Mutating a nanobody against an archaeal Rieske domain-containing protein

Target, possibly one domain of the full protein: MEYGKIWFGEDSESEEEPKRDRTFFERVEHRKYRTPDGDTVKVKITEYEVKILYSNGAVEIISIEKLRVCPECLKEGLLPFTSSHVCPIHGIGTIPYDPDDFYAMEVAFNK

Starting nanobody, numbered sequentially rather than by an antibody scheme: DVQLQASGGGSVQAGGSLRLSCVASQNISSLYSMGWYRQVPGSQRERVALIFGENAFYAGSVEGRFTISRDNAKNSIYLQMNNLKPEDSAVYYCRALAPEIYWGQGTQVTVSS

Here is the predicted structure of the unmutated complex.
């Protein structure tokens, strides 16, 4: 775990406000993708896992250690995250998730 | 399979320069990415620089001092390392993403005070 601090209850006996929004003390990234059918999928990315919320309410959680990426899905705006070594849509090999590689792909594909 | 041959390592004094080269066995324009990583014994391999498409990305510790470039005609990438510091001493590895990850052999860079 890289970082996290709950500041509520930290000393503030004077009314000085050290930092306040305790509800945002961890790094969380959010993304939206499509399924091949065009439905929207919401994704929450943390240091430890990816949580995928499908339009029908189903939830999938993939730990970072098992997380893989299909670059072609990402390029097309489709859900790129999977635990499979083969992309279920493109049939190509997936790559292990790495935050820096993923950021680089996002930049390259959005230009 | 992509085979990668890295070269150009060596010993220099702090403030000096080195240029690393990496030749790939296939057309690098068909790869998703190539880049340079480094590793100090006992630590994890860390990203130094990479090219993805037309974009270059750098670790904060080397930005402004290192430049990654490529020559598609020679199936090669390069790392120009300027103003080297002792903390840049490491084994440097070339990496390709295709989508599988391929690593070259390491080349040692040693920077003396």
């Amino acid at each position: 775990m890289e970082y996290g601090k709950i500041w509520f209850g930290e000393d503030s006996e004077s009314e000085e406000e050290p930092k306040r929004d305790r509800t945002f003390f961890e790094r969380v990234e959010h993304r939206k993708y499509r399924t091949p059918d065009g439905d929207t999928v919401k994704v929450k990315i943390t240091e430890y896992e990816v949580k995928i919320l499908y339009s029908n309410g189903a939830v999938e959680i993939i730990s970072i250690e098992k997380l893989r990426v299909c670059p072609e899905c990402l390029k097309e705006g489709l859900l790129p995250f999977t635990s499979s070594h083969v992309c279920p849509i493109h049939g190509i090999g997936t790559i292990p998730y790495d935050p820096d590689d993923f950021y680089a792909m996002e930049v390259a594909f959005n230009k | 399979d992509v085979q990668l041959q890295a070269s150009g390592g060596g010993s220099v004094q702090a403030g000096g320069s080195l240029r690393l080269s990496c030749v790939a066995s296939q057309n690098i324009s068909s790869l998703y990415s190539m880049g340079w990583y480094r590793q100090v014994p006992g630590s994890q391999r860390e990203r130094v620089a990479l090219i993805f498409g037309e974009n270059a990305f750098y670790a904060g510790s080397v930005e402004g001092r290192f430049t990654i470039s490529r020559d598609n005609a020679k199936n090669s990438i390069y790392l120009q390392m300027n103003n080297l510091k002792p903390e840049d001493s490491a084994v440097y590895y070339c990496r390709a993403l295709a989508p599988e990850i391929y690593w070259g052999q390491g080349t040692q860079v040693t920077v003396s005070s």

All structures and outcomes here are computed, with each effect judged by comparing predicted interfaces, and none is measured.

1. After Phe52→Val/Arg95→Tyr, is the binder predicted to bind more or less avidly than the reference, the best design so far? Result: Less avidly, it seems, so the starting design remains the reference. Its CDR2 residue Phe52 rests on the target's helical Ala104, Met105, Ala108 and Phe109, while Arg95 in CDR3 forms a salt bridge with target Asp101. The candidate cannot be placed reliably, and either the smaller side chain or the lost charge could be responsible.

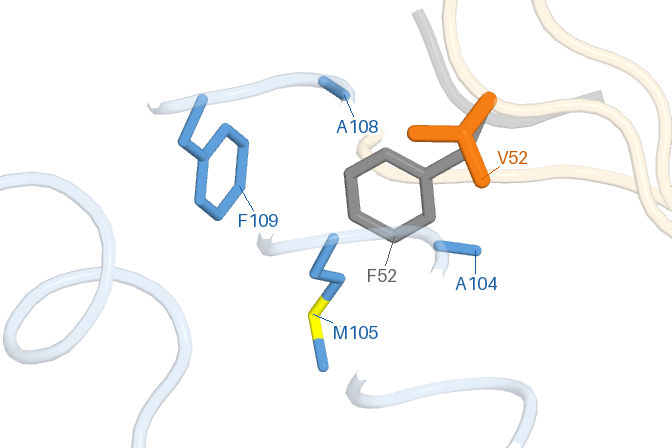
Phe52→Val beside target Ala104, Met105, Ala108 and Phe109, with the old side chain gray, the new one orange and target residues blue. In every panel, a dashed line is a polar contact in that particular model; the text goes by what most predictions agree on, which may be fewer bonds.

2. Might Phe52→Trp/Phe57→Met make this a weaker binder? Result: Yes, it is predicted to be weaker. In the reference, CDR2's Phe57 lies against target Tyr103, Ala104 and Val107, so two phenyl rings share one hydrophobic helix face. Enlarging one and replacing the other with a flexible chain leaves the binding position uncertain.

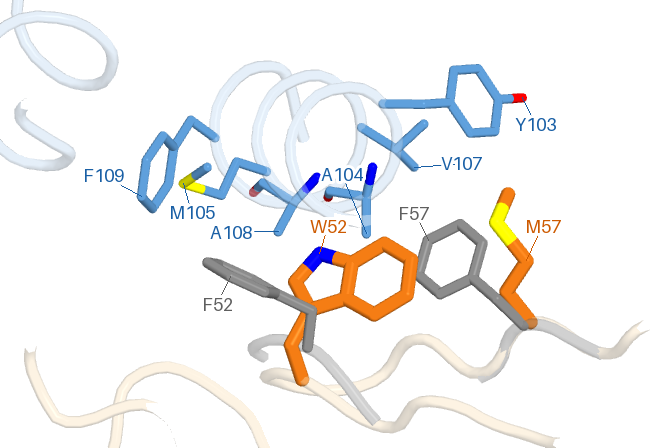
Phe52→Trp/Phe57→Met laid onto the reference pose, with target Tyr103, Ala104, Met105, Val107, Ala108 and Phe109.

3. Is Phe52→Leu likely to make the binder stickier? Result: No, it is predicted to be less sticky. No dependable pose replaces the one in which Phe52 covers four target residues. Leucine is also hydrophobic, so this single mutation suggests that the ring's size and flat shape matter.

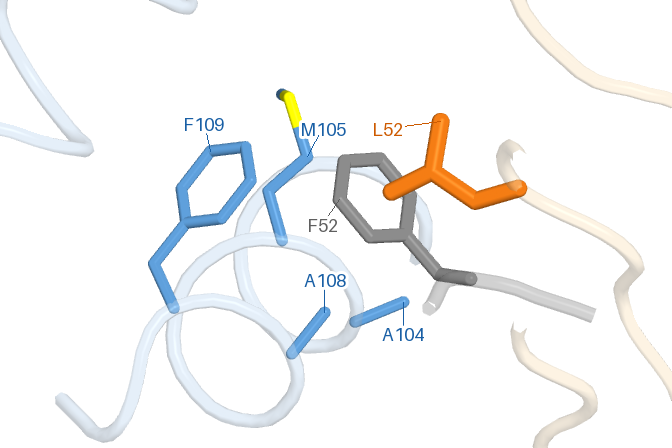
Phe52→Leu beside target Ala104, Met105, Ala108 and Phe109.

4. Would Ala56→Thr/Leu97→Asn hurt the binder's grip? Result: No, the predicted grip improves, and this candidate becomes the reference. In CDR3, Leu97 leans on target Ile95, whereas Asn97 hydrogen-bonds to the target's Pro96 backbone and Asp101. Position 56 in CDR2 makes no lasting contact either way. The new bonds may help, but the pose also shifts, and neither mutation is tested alone.

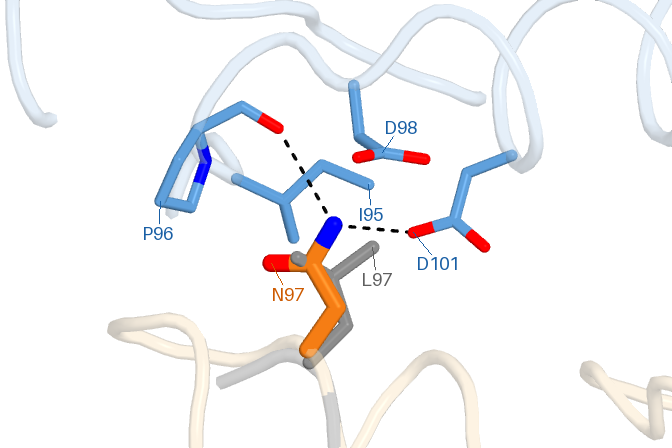
Leu97→Asn with the old binder laid onto the new pose, near target Ile95, Pro96, Asp98 and Asp101.

5. Rank Ser33→Thr/Phe52→Trp against the reference: which is predicted to bind more strongly? Result: The reference. Its CDR1 residue Ser33 hydrogen-bonds to target Asp101, which Thr33 merely presses against. Trp52 keeps target Ala104, Met105 and Ala108 but misses Phe109. Either loss could contribute.

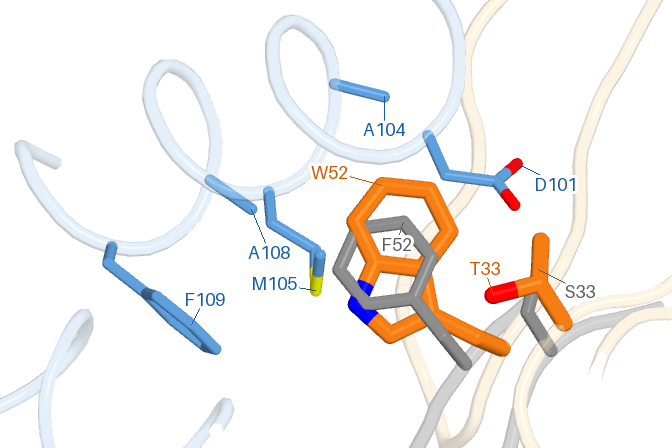
Ser33→Thr/Phe52→Trp beside target Asp101, Ala104, Met105, Ala108 and Phe109.

6. After Ser33→Thr/Arg95→Gly, is binding expected to be more or less avid? Result: Much less avid, it seems, and the pose becomes unreliable. In the reference, Arg95 bridges target Asp98 and Asp101, and Ser33 also bonds to Asp101. Glycine offers these acids no countercharge, a plausible cause, though Thr33 may share the blame.

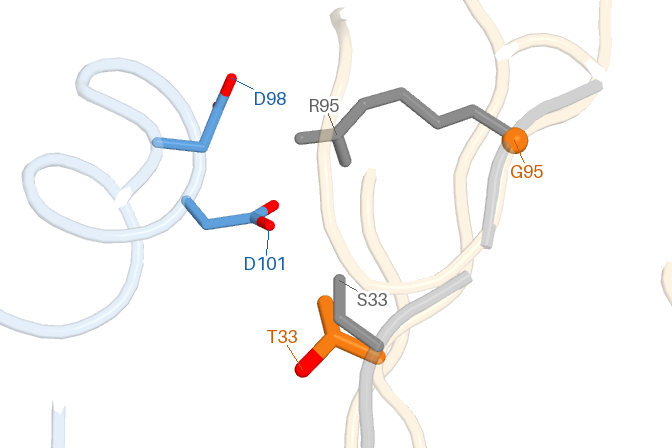
Ser33→Thr/Arg95→Gly laid onto the reference pose, near target Asp98 and Asp101.

7. Does Pro99→Asp make this a weaker binder? Result: Not weaker; it is predicted to be stronger, and becomes the reference. This CDR3 position hydrogen-bonds through its backbone to target Arg68 both before and after, while the binder's framework Arg47 loses its salt bridge to target Asp100. These contacts do not explain the gain. A negative charge near Arg68, or a less constrained loop, might.

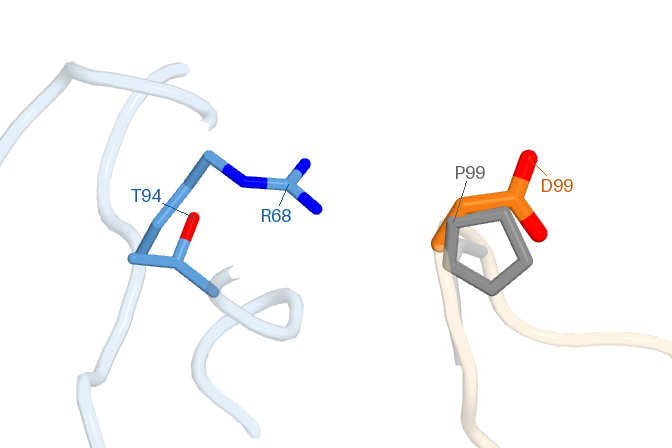
Pro99→Asp near target Arg68 and Thr94.

8. Is Phe57→Leu/Glu100→Ser likely to make the binder stickier? Result: No, modelled binding is weaker. Leu57 retains target Tyr103 and Ala104 but no longer reaches Val107. In CDR3, Glu100's salt bridge to target Arg68 gives way to a serine that only grazes target Pro96. The binder's Arg47 regains its bridge to target Asp100, apparently without making up the difference.

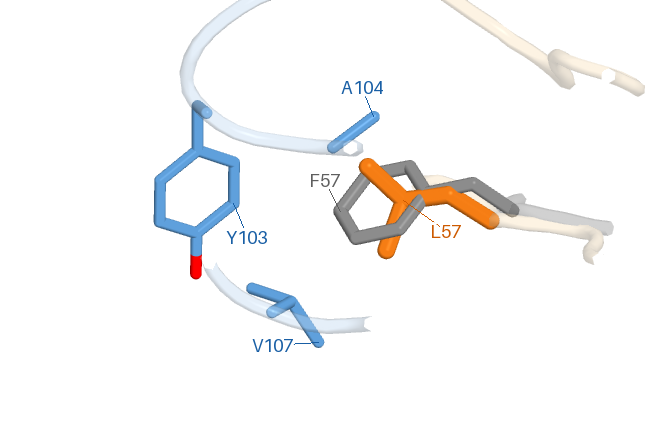
Phe57→Leu beside target Tyr103, Ala104 and Val107.

9. Would Leu50→Tyr/Phe52→His hurt the binder's grip? Result: Yes, the predicted grip weakens greatly, with no trustworthy pose. In the reference, CDR2's Leu50 sits against target Asp101, where tyrosine may be too bulky. Histidine is smaller and more polar than Phe52, and probably suits the hydrophobic helix face poorly.

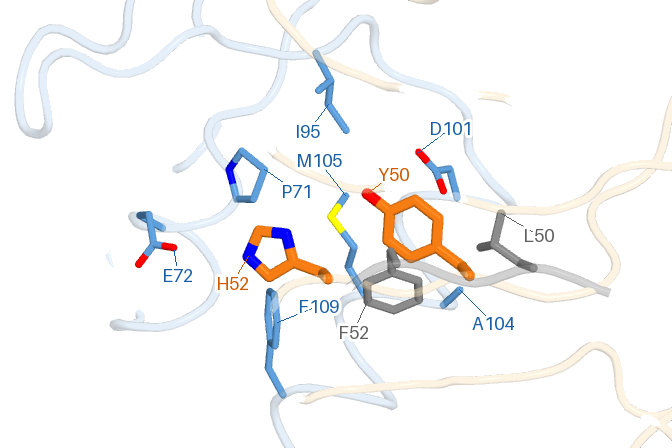
Leu50→Tyr/Phe52→His with target Pro71, Glu72, Ile95, Asp101, Ala104, Met105 and Phe109.

10. Rank Phe57→Lys/Asn97→Ile against the reference: which should bind more strongly? Result: The reference, by prediction. Lys57 keeps only Ala104 of Phe57's three target partners, and Phe52 slips off target Phe109. Ile97 trades the hydrogen bond to target Asp101 for packing across Ile95, Pro96 and Asp101. Replacing a ring with a charged chain on a hydrophobic patch is a likely cost, but the two effects cannot be separated.

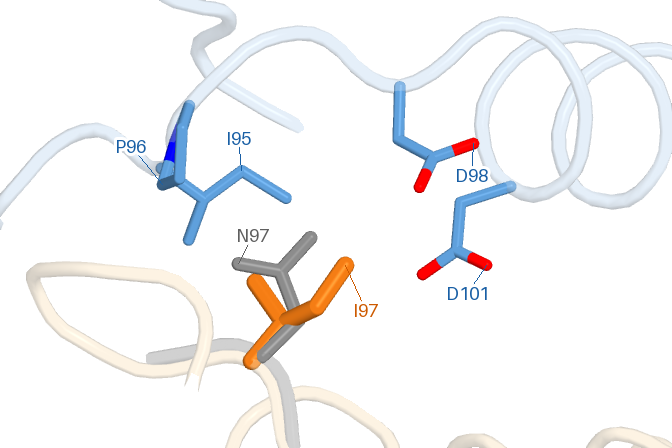
Asn97→Ile near target Ile95, Pro96, Asp98 and Asp101.

11. After Phe52→Trp alone, is predicted binding more or less avid? Result: Far less avid. Tryptophan holds on to target Met105 and Ala108 but loses Ala104 and Phe109. The larger ring covers less of the helix, presumably because it cannot seat as phenylalanine does.

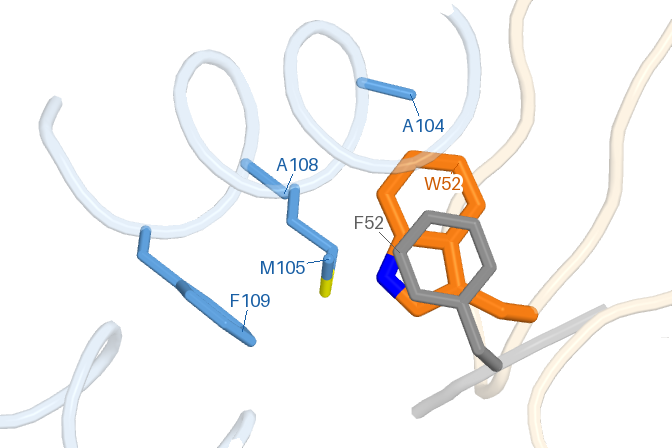
Phe52→Trp beside target Ala104, Met105, Ala108 and Phe109.

12. Might Leu31→Phe make this a weaker binder? Result: Not weaker, just about equivalent in predicted binding, so the reference stays. Neither side chain at this CDR1 position touches the target consistently, which probably leaves the added ring nothing to contribute.

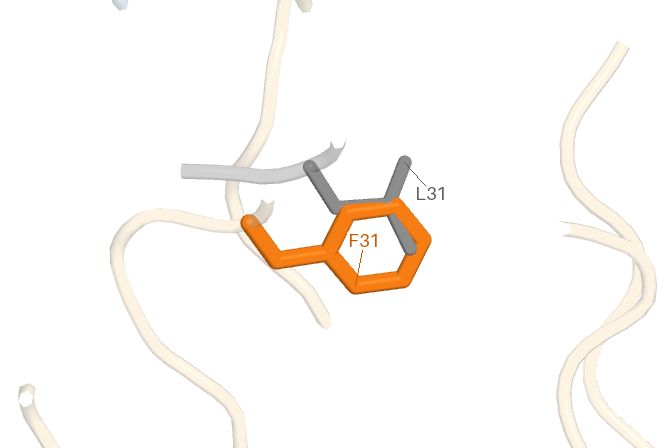
Leu31→Phe, with no target residue close enough to draw.

13. Is Leu50→Val/Phe57→Tyr likely to make the binder stickier? Result: No, it is expected to be far less sticky, and its placement is uncertain. Valine shortens the side chain that meets target Asp101, while tyrosine adds a hydroxyl to the ring lying on target Tyr103, Ala104 and Val107. Both changes look conservative, so at least one site may demand a close fit.

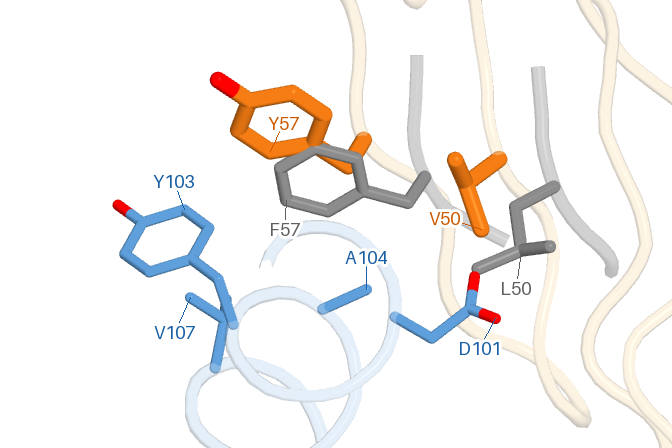
Leu50→Val/Phe57→Tyr beside target Asp101, Tyr103, Ala104 and Val107.

14. Would Asn97→Leu/Ile101→Phe hurt the binder's grip? Result: No, the modelled grip improves, making this the reference. Leu97 gives up the hydrogen bond to target Asp101 but now spans Ile95, Pro96 and Asp101, more than it covered at the start. CDR3's Phe101 adds target Asp98 to the Pro96 contact that isoleucine makes. Elsewhere, the binder's Arg47 recovers its bridge to Asp100, while its Phe52 leaves Phe109 and its Asn55 leaves Ala108. Broader packing on the target loop may outweigh the losses.

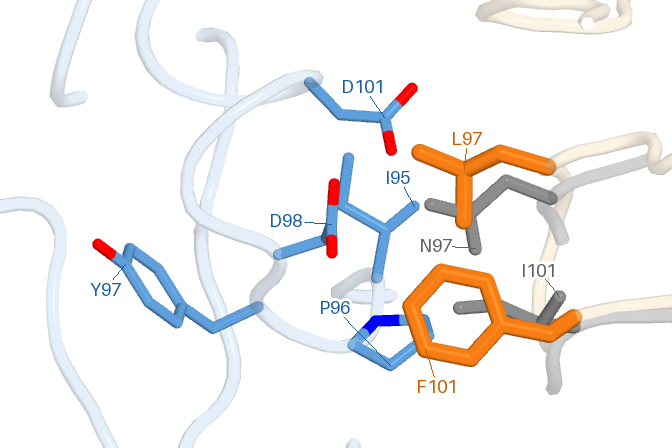
Asn97→Leu/Ile101→Phe with target Ile95, Pro96, Tyr97, Asp98 and Asp101.

15. Rank Ala98→Lys/Phe101→Ile against the reference: which is predicted to bind more strongly? Result: The candidate, which becomes the reference. In CDR3, Ala98 brushes target Ile95 and Pro96, and Lys98 brushes only Ile95. Ile101 keeps target Pro96 but drops Asp98, and Leu50 comes off target Asp101. The contacts do not account for the improvement. Lysine may complement the acidic surface from a distance, but it is not tested alone.

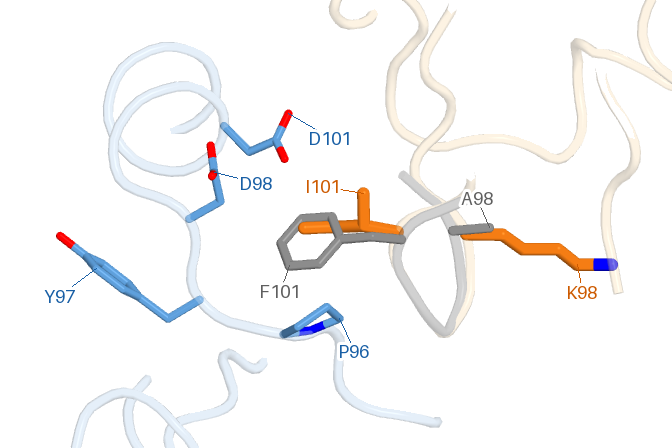
Ala98→Lys/Phe101→Ile with target Pro96, Tyr97, Asp98 and Asp101.

16. After Phe52→Leu/Lys98→Val, is binding expected to be more or less avid? Result: Much less avid, it seems, with no credible pose. The binder loses the ring that covers target Ala104, Met105 and Ala108, along with a lysine that hardly meets Ile95. Leu52 alone is unfavorable in candidate 3, making it the likelier cause, although Val98 may add to the drop.

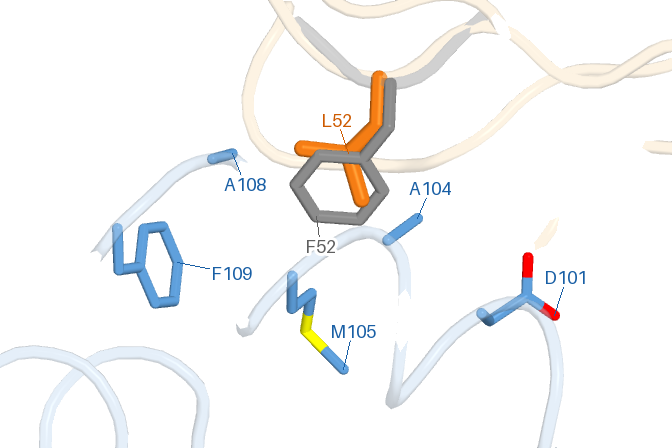
Phe52→Leu beside target Asp101, Ala104, Met105, Ala108 and Phe109.

The best design overall is candidate 15: DVQLQASGGGSVQAGGSLRLSCVASQNISSLYSMGWYRQVPGSQRERVALIFGENTFYAGSVEGRFTISRDNAKNSIYLQMNNLKPEDSAVYYCRALKDEIYWGQGTQVTVSS

It carries Ala56→Thr/Ala98→Lys/Pro99→Asp, with positions 97 and 101 back at their original residues. Its interface is modelled with confidence, and it is predicted to bind far better than the starting nanobody.

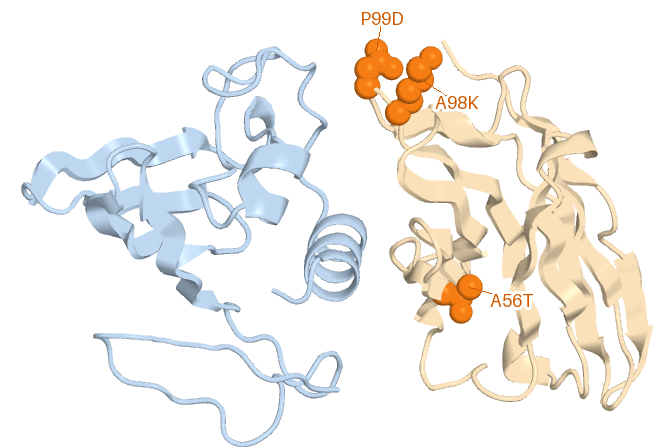
The whole final complex, with the target pale blue, the binder pale orange and side chains that differ from the start as orange spheres.

On the target's hydrophobic helix face, the predictions favor two phenylalanines: Phe52 over Ala104, Met105 and Ala108, and Phe57 over Tyr103, Ala104 and Val107. The evidence is firmest at position 52, where leucine and tryptophan each lower predicted binding on their own. Every replacement of Phe57 also fares worse, but always alongside another mutation.

At the target's acidic residues, the predictions favor positive charge and hydrogen-bond donors. The binder's Arg95 bridges Asp98 and Asp101, its Ser33 bonds to Asp101, and its framework Tyr37 bonds to Asp100. Its Arg47 and Leu50 also rest against Asp100, though a salt bridge from Arg47 appears dispensable.

Target Arg68 seems to prefer acidic neighbors, with the binder's Glu100 supplying a salt bridge and its Asp99 a backbone hydrogen bond. The target's Pro71, Ile95 and Pro96 take nonpolar packing from the binder's Tyr32, Leu97 and Ile101. Position 97 has some latitude, since both asparagine and leucine appear in improved candidates.

Above all, the predictions argue against resizing the ring at position 52. On the weaker evidence of paired mutations, they also discourage replacing Phe57, Leu50 or Ser33, or removing the charge of the binder's Arg95 or Glu100.